The target is a zinc finger protein from Eubacteriales.

Target sequence: MNKSREIVCIVCPNGCRMNVAYDENNEVTLVENASCKKGEEYAVNEIQFPKRSITSTVGVINGVLPLVSVRTDKPIPKEKISAALDEIKKIRLEAPVTFHQIIINDLLGTGAQLISTKEVTKVEKL

Starting minibinder sequence: SSEDLYENMGDIIEFLEYDELTEEEREEFIYFFFDLLEIGGLSKEQLEELKKKVENSNIKNKEQLIKRIEIYIEKAENS

In silico complex, binder last:
């Protein structure tokens, strides 16, 4: 009937170790050891809405940096994160990369875009 | 797969070594690193190797990341 899980809060550096009780419908019934309201909300969302934003890198060809940071513009289902990281890892961008460049318009059918979070200019040859 | 997750987490550690990161960018990558630890699926051996990689890195937030990884090593020992 009731299930429980230990969740380590990521909201702050303290990393509170919370015990979360929930039912068979993934409705949280109790959160123990949360130090703040944001930590409690994180624990509830972790059980009830298991979605994550992705932050990663992709390779850049001919850029002043060999990598550029990327993120999803909204959370995606937790079960799709591994496949999404595999897809992101395959990407190679040709410099220049502009700020908020759309790299994937619809990541794995989730409706989320993959966008750059940094500008990478092209390497100049002398 | 857990090997792909491990490799991606290693790439995050390498990216955190960049001096060009703003504090906001650094925090975003650290939060995602923590998020991946919480998602789970890494073996104790993989977690120990991530800890070593952080220890050997030049990143500013070593102690924070190490303490966090140790929580998951402890959890892996009890599973």
């Amino acid at each position: 009937m009731n299930k429980s899980r230990e969740i380590v809060c990521i909201v702050c550096p303290n990393g509170c170790r919370m015990n979360v009780a929930y039912d068979e419908n993934n409705e949280v019934t109790l959160v123990e050891n949360a130090s703040c309201k944001k930590g409690e909300e994180y624990a509830v969302n972790e059980i009830q809405f298991p979605k994550r934003s992705i932050t990663s890198t992709v390779g850049v060809i001919n850029g002043v940096l060999p990598l550029v940071s990327v993120r999803t513009d909204k959370p995606i289902p937790k079960e799709k994160i591994s496949a999404a990281l595999d897809e992101i890892k395959k990407i190679r961008l040709e410099a220049p990369v502009t700020f908020h460049q759309i790299i994937i318009n619809d990541l794995l059918g989730t409706g989320a875009q993959l966008i750059s979070t940094k500008e990478v200019t092209k390497v100049e040859k002398l | 797969s857990s090997e792909d997750l491990y490799e991606n987490m290693g790439d995050i550690i390498e990216f955190l070594e960049y001096d060009e990161l703003t504090e906001e960018e650094r925090e975003e990558f650290i939060y995602f690193f923590f998020d991946l630890l919480e998602i789970g699926g890494l073996s104790k051996e993989q977690l120990e190797e991530l800890k070593k990689k952080v220890e050997n890195s030049n990143i500013k937030n070593k102690e924070q990341l190490i303490k966090r990884i140790e929580i998951y090593i402890e959890k892996a020992e009890n599973s």

Every structure and binding outcome described here is a computational prediction, and none comes from an experiment.

We begin with E28Q and E38D, both in the binder's second helix, and computed binding goes down. In the starting design, E28 hydrogen bonds to the target's T55, while E38 forms a salt bridge with the target's R5 and reaches the backbone of V8. Aspartate may be too short for that job, but the candidate cannot be placed reliably, so we cannot tell which replacement matters. The starting design remains the incumbent, our best so far.

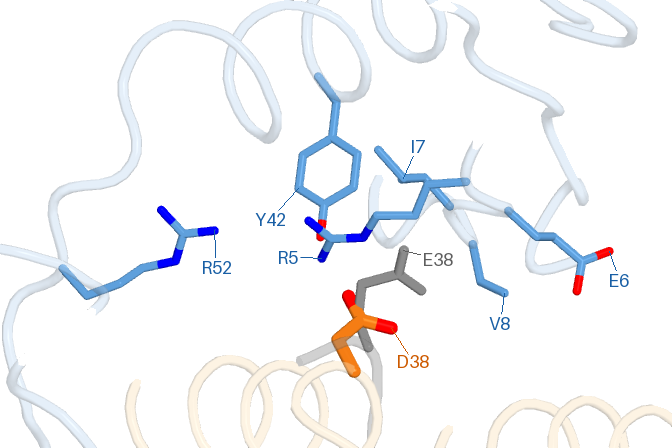
E38D is shown near the target's R5, I7 and V8, with the old side chain gray, the new one orange and target residues blue. Each close-up shows one of several predicted models, with close polar atoms joined by dashes; the text counts only contacts that most of the models share.

Next come F15Y in the first helix and D35M in the second, and this candidate is predicted to bind more tightly. Tyrosine keeps the phenylalanine's place against the target's T57, L67 and S69, and its hydroxyl adds hydrogen bonding to S69. D35 has a salt bridge with the target's R52 but also lies near the like-charged E46. Methionine gives up both for nonpolar contact with the target's I10 and I81. Either change could help, and both enter the incumbent.

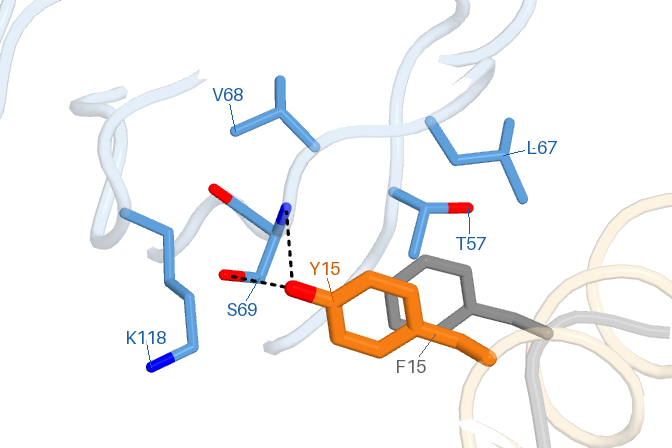
F15Y is shown with the target's T57, L67 and S69.

With N8Q in the first helix and R68A in the fourth, the binder is predicted to bind more weakly. Glutamine preserves the hydrogen bond to the target's S56 and extends to T57. Alanine, however, loses everything the arginine supplies: contact with the target's V8 and hydrogen bonds to the backbone of C9 and C12. That loss is the likelier cause, and we keep neither replacement.

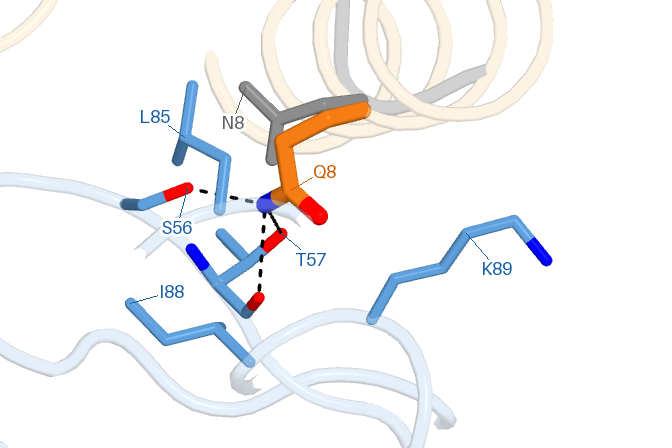
N8Q is shown with the target's S56 and T57.

Y31L in the second helix, together with K75R in the fourth, leaves computed binding essentially unchanged. Leucine only grazes the target's I10, where the tyrosine rests, and arginine maintains the lysine's salt bridge with the target's E6. Either positive side chain seems able to serve there. The incumbent stays.

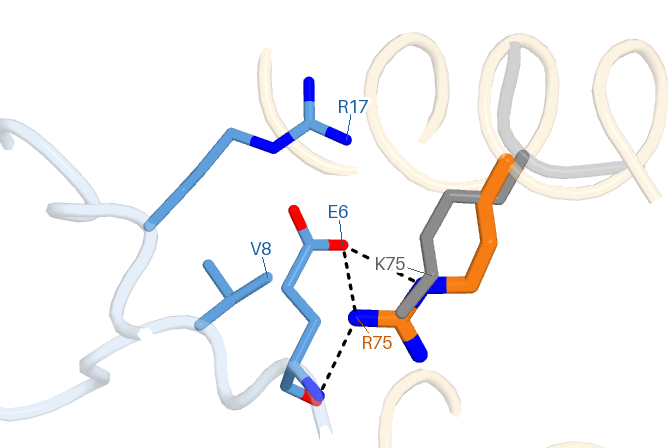
K75R is shown with the target's E6, V8 and R17.

I71V, alone in the fourth helix, is predicted to be damaging. Isoleucine lies against both V8 and R17 of the target, whereas valine, one carbon smaller, reaches only R17. This suggests that the extra nonpolar bulk is useful, and we retain isoleucine.

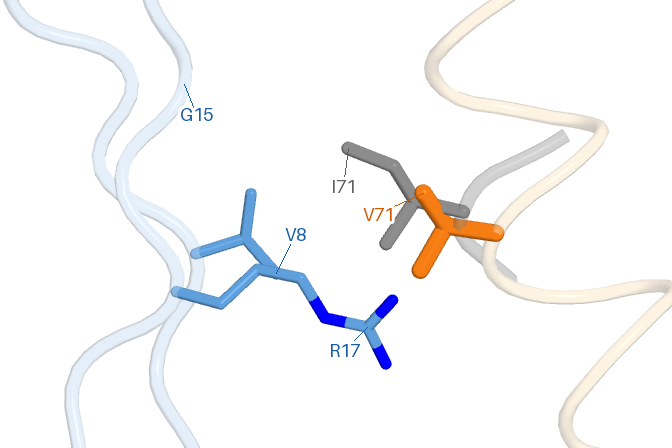
I71V is shown with the target's V8, G15 and R17.

Now we pair L36I in the second helix with R68I in the fourth, and computed binding falls. In the incumbent, L36 touches the target's L85, and R68 bonds to the backbone of the target loop containing C9 and C12. An isoleucine side chain cannot donate those hydrogen bonds. With no dependable model of this complex, that explanation is tentative, and the pair is dropped.

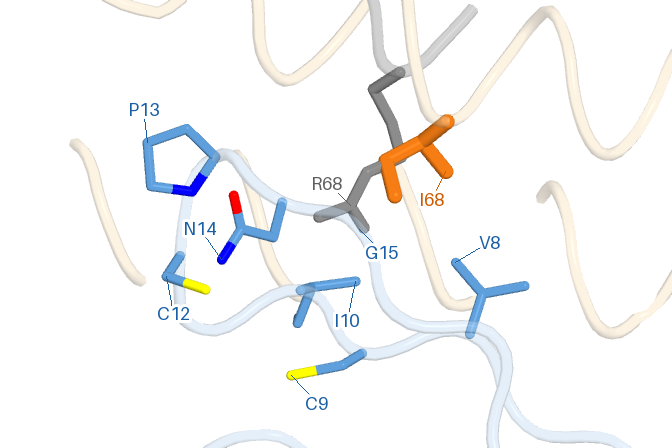
R68I is shown with the target's V8, C9 and C12.

R68W and E74M, both in the fourth helix, send computed binding sharply down. Tryptophan is a poor mimic of arginine's flexible, charged reach toward the target's backbone, and methionine cannot reproduce the salt bridge from E74 to the target's R17. The candidate's position on the target is uncertain, so these are chemical expectations only. The incumbent stands.

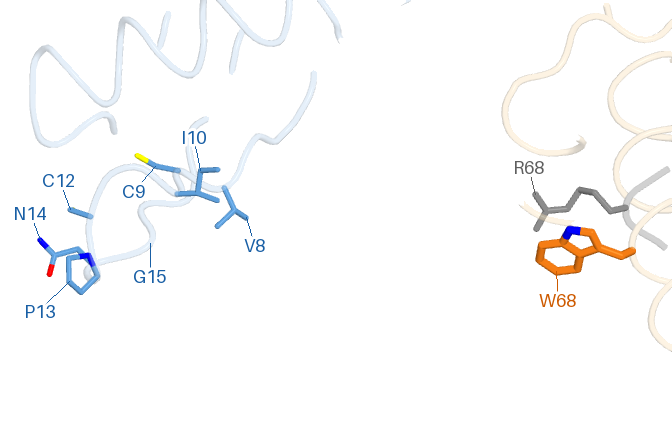
R68W is shown with the target's V8, C9 and C12.

Near the start of the first helix, D4S is predicted to be advantageous. The aspartate sits close to the target's D86, negative charge beside negative charge. Serine hydrogen bonds to D86 instead and fits against the target's L85, while the binder's S1 gains hydrogen bonds to the same target helix. We can reasonably infer that a repulsion has become an attraction. This candidate is the new incumbent.

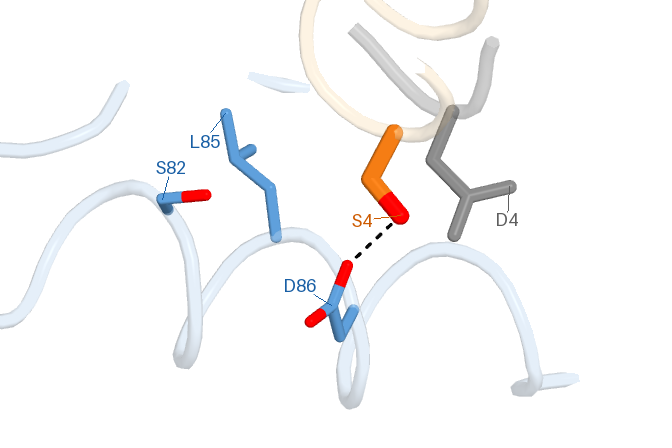
D4S is shown with the target's S82, L85 and D86.

The candidate carrying S1N at the amino terminus and F32M in the second helix is predicted to bind more weakly. S1 hydrogen bonds to the target's S82 and D86, but asparagine merely brushes S82. Methionine keeps the phenylalanine's contact with the target's I54 and exchanges T55 for L85. The binder's S4 also loses its close fit, so either site could be responsible. Neither replacement is kept.

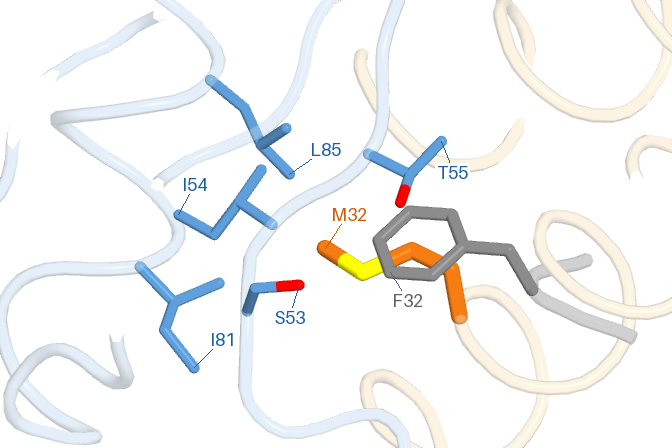
F32M is shown with the target's I54, T55 and L85.

For E25F and E28Y in the second helix, the predicted damage is large. E25 forms a salt bridge with the target's K118, and E28 hydrogen bonds to the target's T55. Bulky, uncharged rings plausibly suit this polar patch poorly, although no trustworthy arrangement emerges to show how. Both glutamates stay.

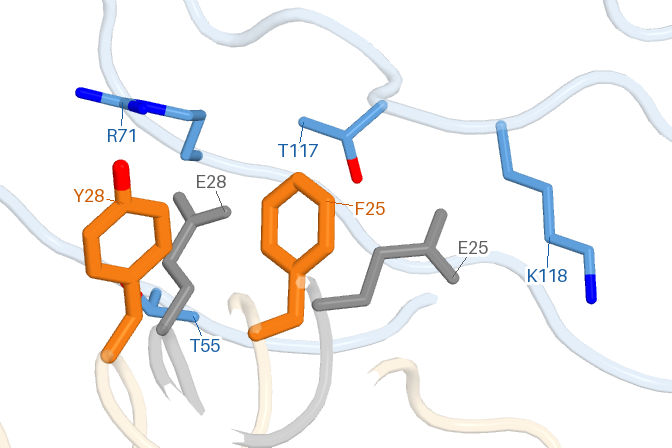
E25F and E28Y are shown with the target's T55, R71 and K118.

Combining F32I in the second helix with E74Q in the fourth lowers computed binding steeply. Phenylalanine covers the target's I54 and T55, while isoleucine touches only T55. Glutamine still hydrogen bonds to the target's R17, but without the charge needed for a salt bridge. The binder's E7 and N8 also lose contact with the target's K89. We cannot divide the blame, and the incumbent is unchanged.

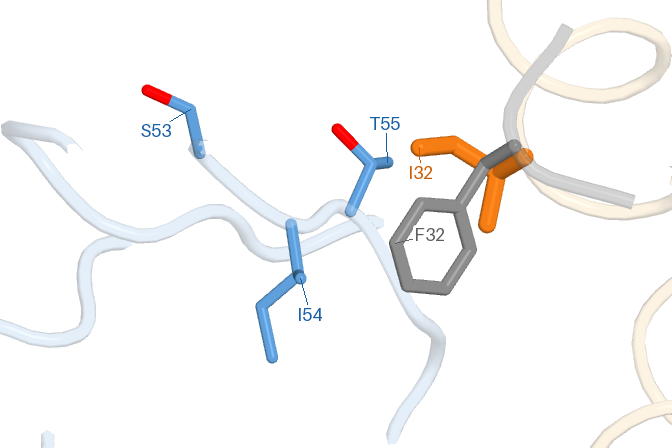
F32I is shown with the target's S53, I54 and T55.

With L5A in the first helix and E38N in the second, computed binding goes up. Leucine and alanine alike hardly touch the target's L85. Asparagine preserves the glutamate's hydrogen bond to the target's V8 backbone and adds one to Y42, and elsewhere the binder's N8 reaches the backbone of the target's T55. Asparagine is about as short as the aspartate we saw earlier, so its neutral amide, which both donates and accepts hydrogen bonds, may matter more than length. Neither replacement is tested alone, and both join the incumbent.

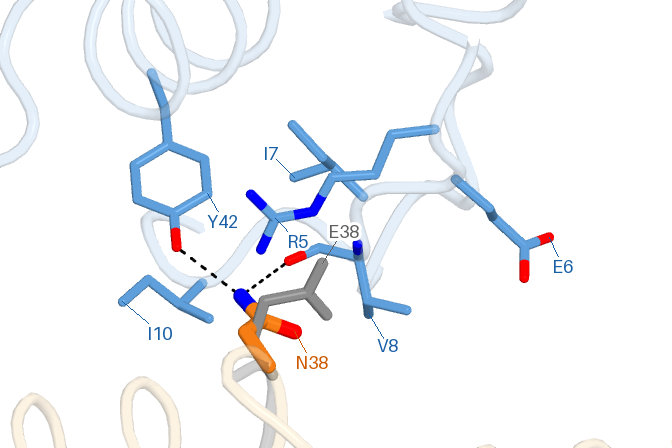
E38N is shown with the target's V8 and Y42.

Back in the fourth helix, I71E is predicted to weaken binding. One might expect glutamate to pair with the target's R17, but it only skims the target's V8 and G15, giving up the isoleucine's fit against V8 and R17. The binder's N38 loses its hydrogen bonds too. As with valine, reduced nonpolar contact is a plausible reason, and isoleucine stays.

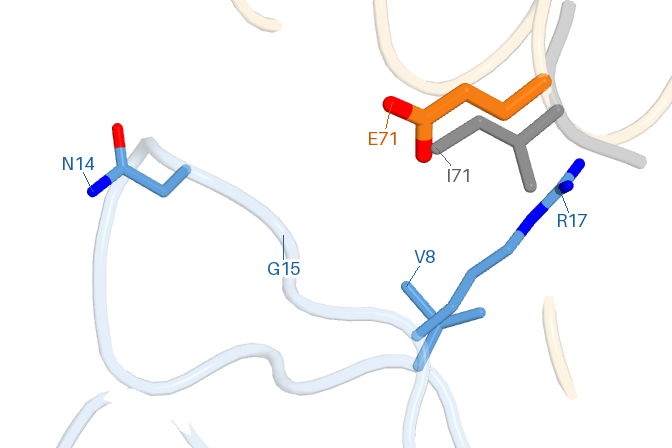
I71E is shown with the target's V8, G15 and R17.

Y18F, in the loop after the first helix, and K75I, in the fourth helix, are together predicted to bind much more weakly. Tyrosine rests against the target's L65, while phenylalanine finds no lasting partner. Isoleucine touches the target's R17 but forfeits the salt bridge to E6, which arginine preserved in the tolerated candidate earlier. That comparison hints at a need for positive charge without isolating it. We keep the incumbent.

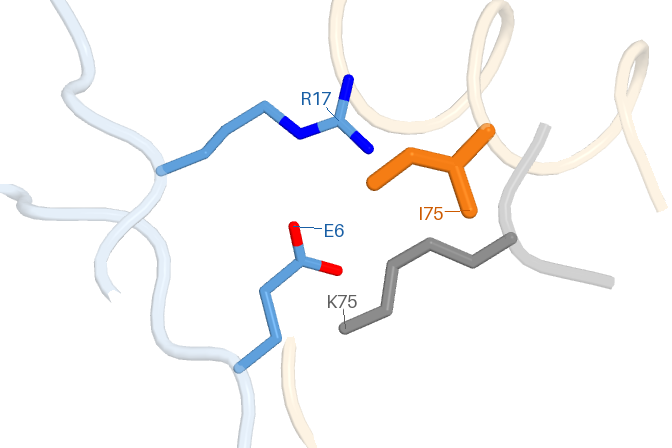
K75I is shown with the target's E6 and R17.

At the same loop position we try Y18M, now with E74R in the fourth helix, and computed binding drops a long way. Methionine maintains contact with the target's L65. Arginine, though, puts a positive charge where glutamate pairs with the target's R17, and it makes no persistent contact. The binder's I71 also loses R17. The charge reversal is the more likely culprit, and both replacements are discarded.

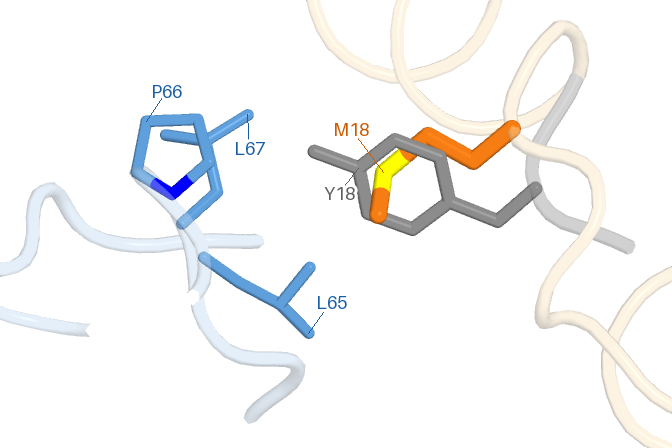
Y18M is shown with the target's L65, P66 and L67.

S1A at the terminus and S4T in the first helix are predicted to be damaging as a pair. Threonine keeps the serine's hydrogen bond to the target's D86 and also touches K89. Alanine loses the hydrogen bonds from S1 to the target's S82 and D86, and the binder's E7 and N8 lose their hold on K89. The cost may lie at the terminus or in those disturbed neighbors. Both serines remain.

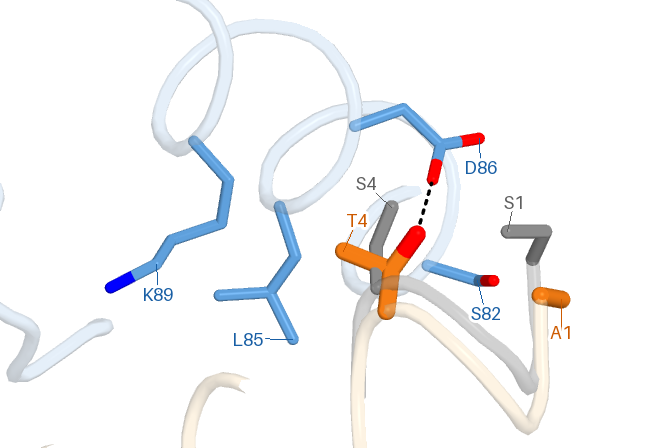
S4T and S1A are shown with the target's S82, D86 and K89.

The candidate with Y15S in the first helix and Y18W in the following loop is predicted to bind far more weakly. Serine offers a hydroxyl but lacks the ring that spans the target's T57 and S69, while tryptophan adds bulk where Y18 meets the target's L65. Losing the ring could well be costly, but the modelled placement is too uncertain to say. The incumbent holds.

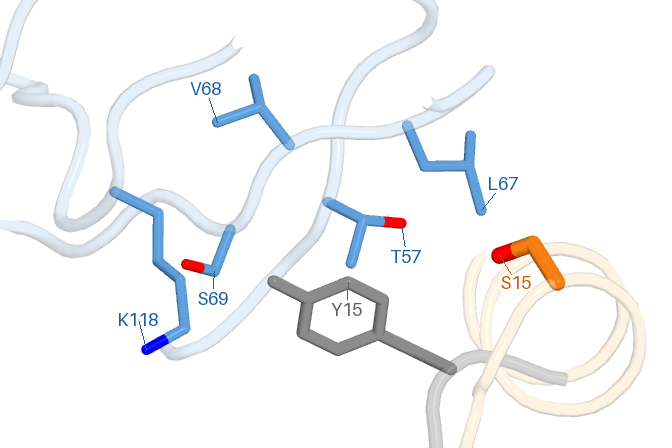
Y15S is shown near the target's T57, L67 and S69, with the variant overlaid on the earlier design's pose.

A5E and D11K, both in the first helix, raise computed binding. Alanine scarcely reaches the target's L85, whereas glutamate hydrogen bonds to the target's S82. Lysine surrenders the aspartate's salt bridge with the target's K89, but lies along T57 and bonds to S56 and the T57 backbone. Meanwhile the binder's E7 takes over the pairing with K89, and S1 loses its hydrogen bonds. The new contacts apparently outweigh those losses, and both replacements pass into the incumbent.

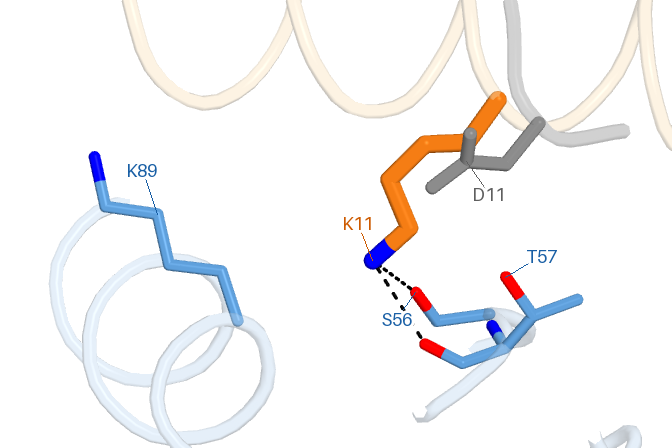
D11K is shown with the target's S56, T57 and K89.

With I30R in the second helix and R68H in the fourth, computed binding goes down heavily. I30 has no regular contact with the target, so a charge there might act through the binder's own fold. Histidine is probably too short to reproduce the arginine's bonds to the target's C9 and C12 backbone. No reliable complex is available to check either idea, and the pair is set aside.

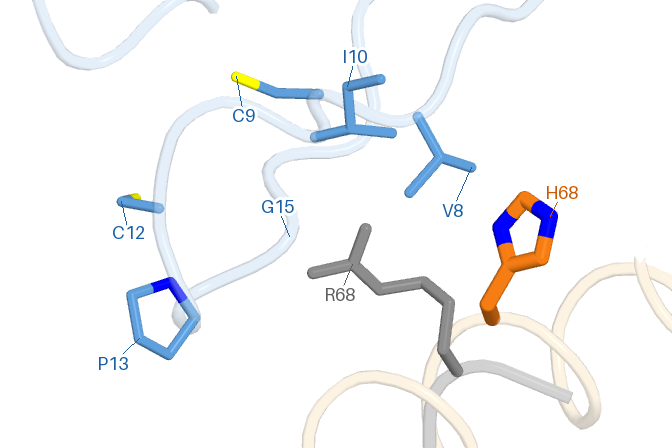
R68H is shown near the target's V8, C9 and C12, with the variant overlaid on the earlier design's pose.

The best design overall is therefore the incumbent carrying D4S, A5E (originally L5), D11K, F15Y, D35M and E38N. It is predicted to bind far more tightly than the starting design, with a confidently modelled interface.

Final sequence: SSESEYENMGKIIEYLEYDELTEEEREEFIYFFFMLLNIGGLSKEQLEELKKKVENSNIKNKEQLIKRIEIYIEKAENS

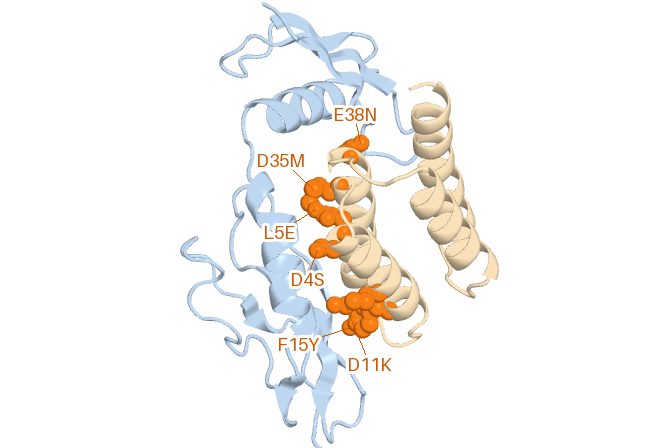
The whole final complex is shown with the target pale blue, the binder pale orange and the side chains that differ from the start as orange spheres.

So what does this target want from a binder? Along the first helix, the predictions favor a small, neutral hydrogen bonding residue at position 4, facing the target's S82 and D86. The binder's E5 and E7 suit the target's S82 and K89, while N8 and K11 bond to the target strand from T55 to T57.

In the middle, they favor aromatic rings: the binder's Y15, F29 and F32 cover the target's I54 to T57, L67 and S69, with Y18 beside the target's L65. Glutamates at binder positions 25 and 28 meet the target's K118 and T55. The best design also has uncharged side chains at 35 and 38, methionine against the target's R52 and asparagine bonding to V8 and Y42.

On the fourth helix, the predictions favor arginine at 68 for the target's C9 and C12 backbone, isoleucine at 71 over V8 and R17, a negative charge at 74 for R17, and a positive charge at 75 for E6.

The clearest things to avoid, each tested alone, are a negative charge at binder position 4 and a smaller or charged residue at 71. Candidates that replace R68, E74 or F32, remove the ring at 15 or put rings at 25 and 28 also lose computed binding, though those warnings all rest on paired replacements.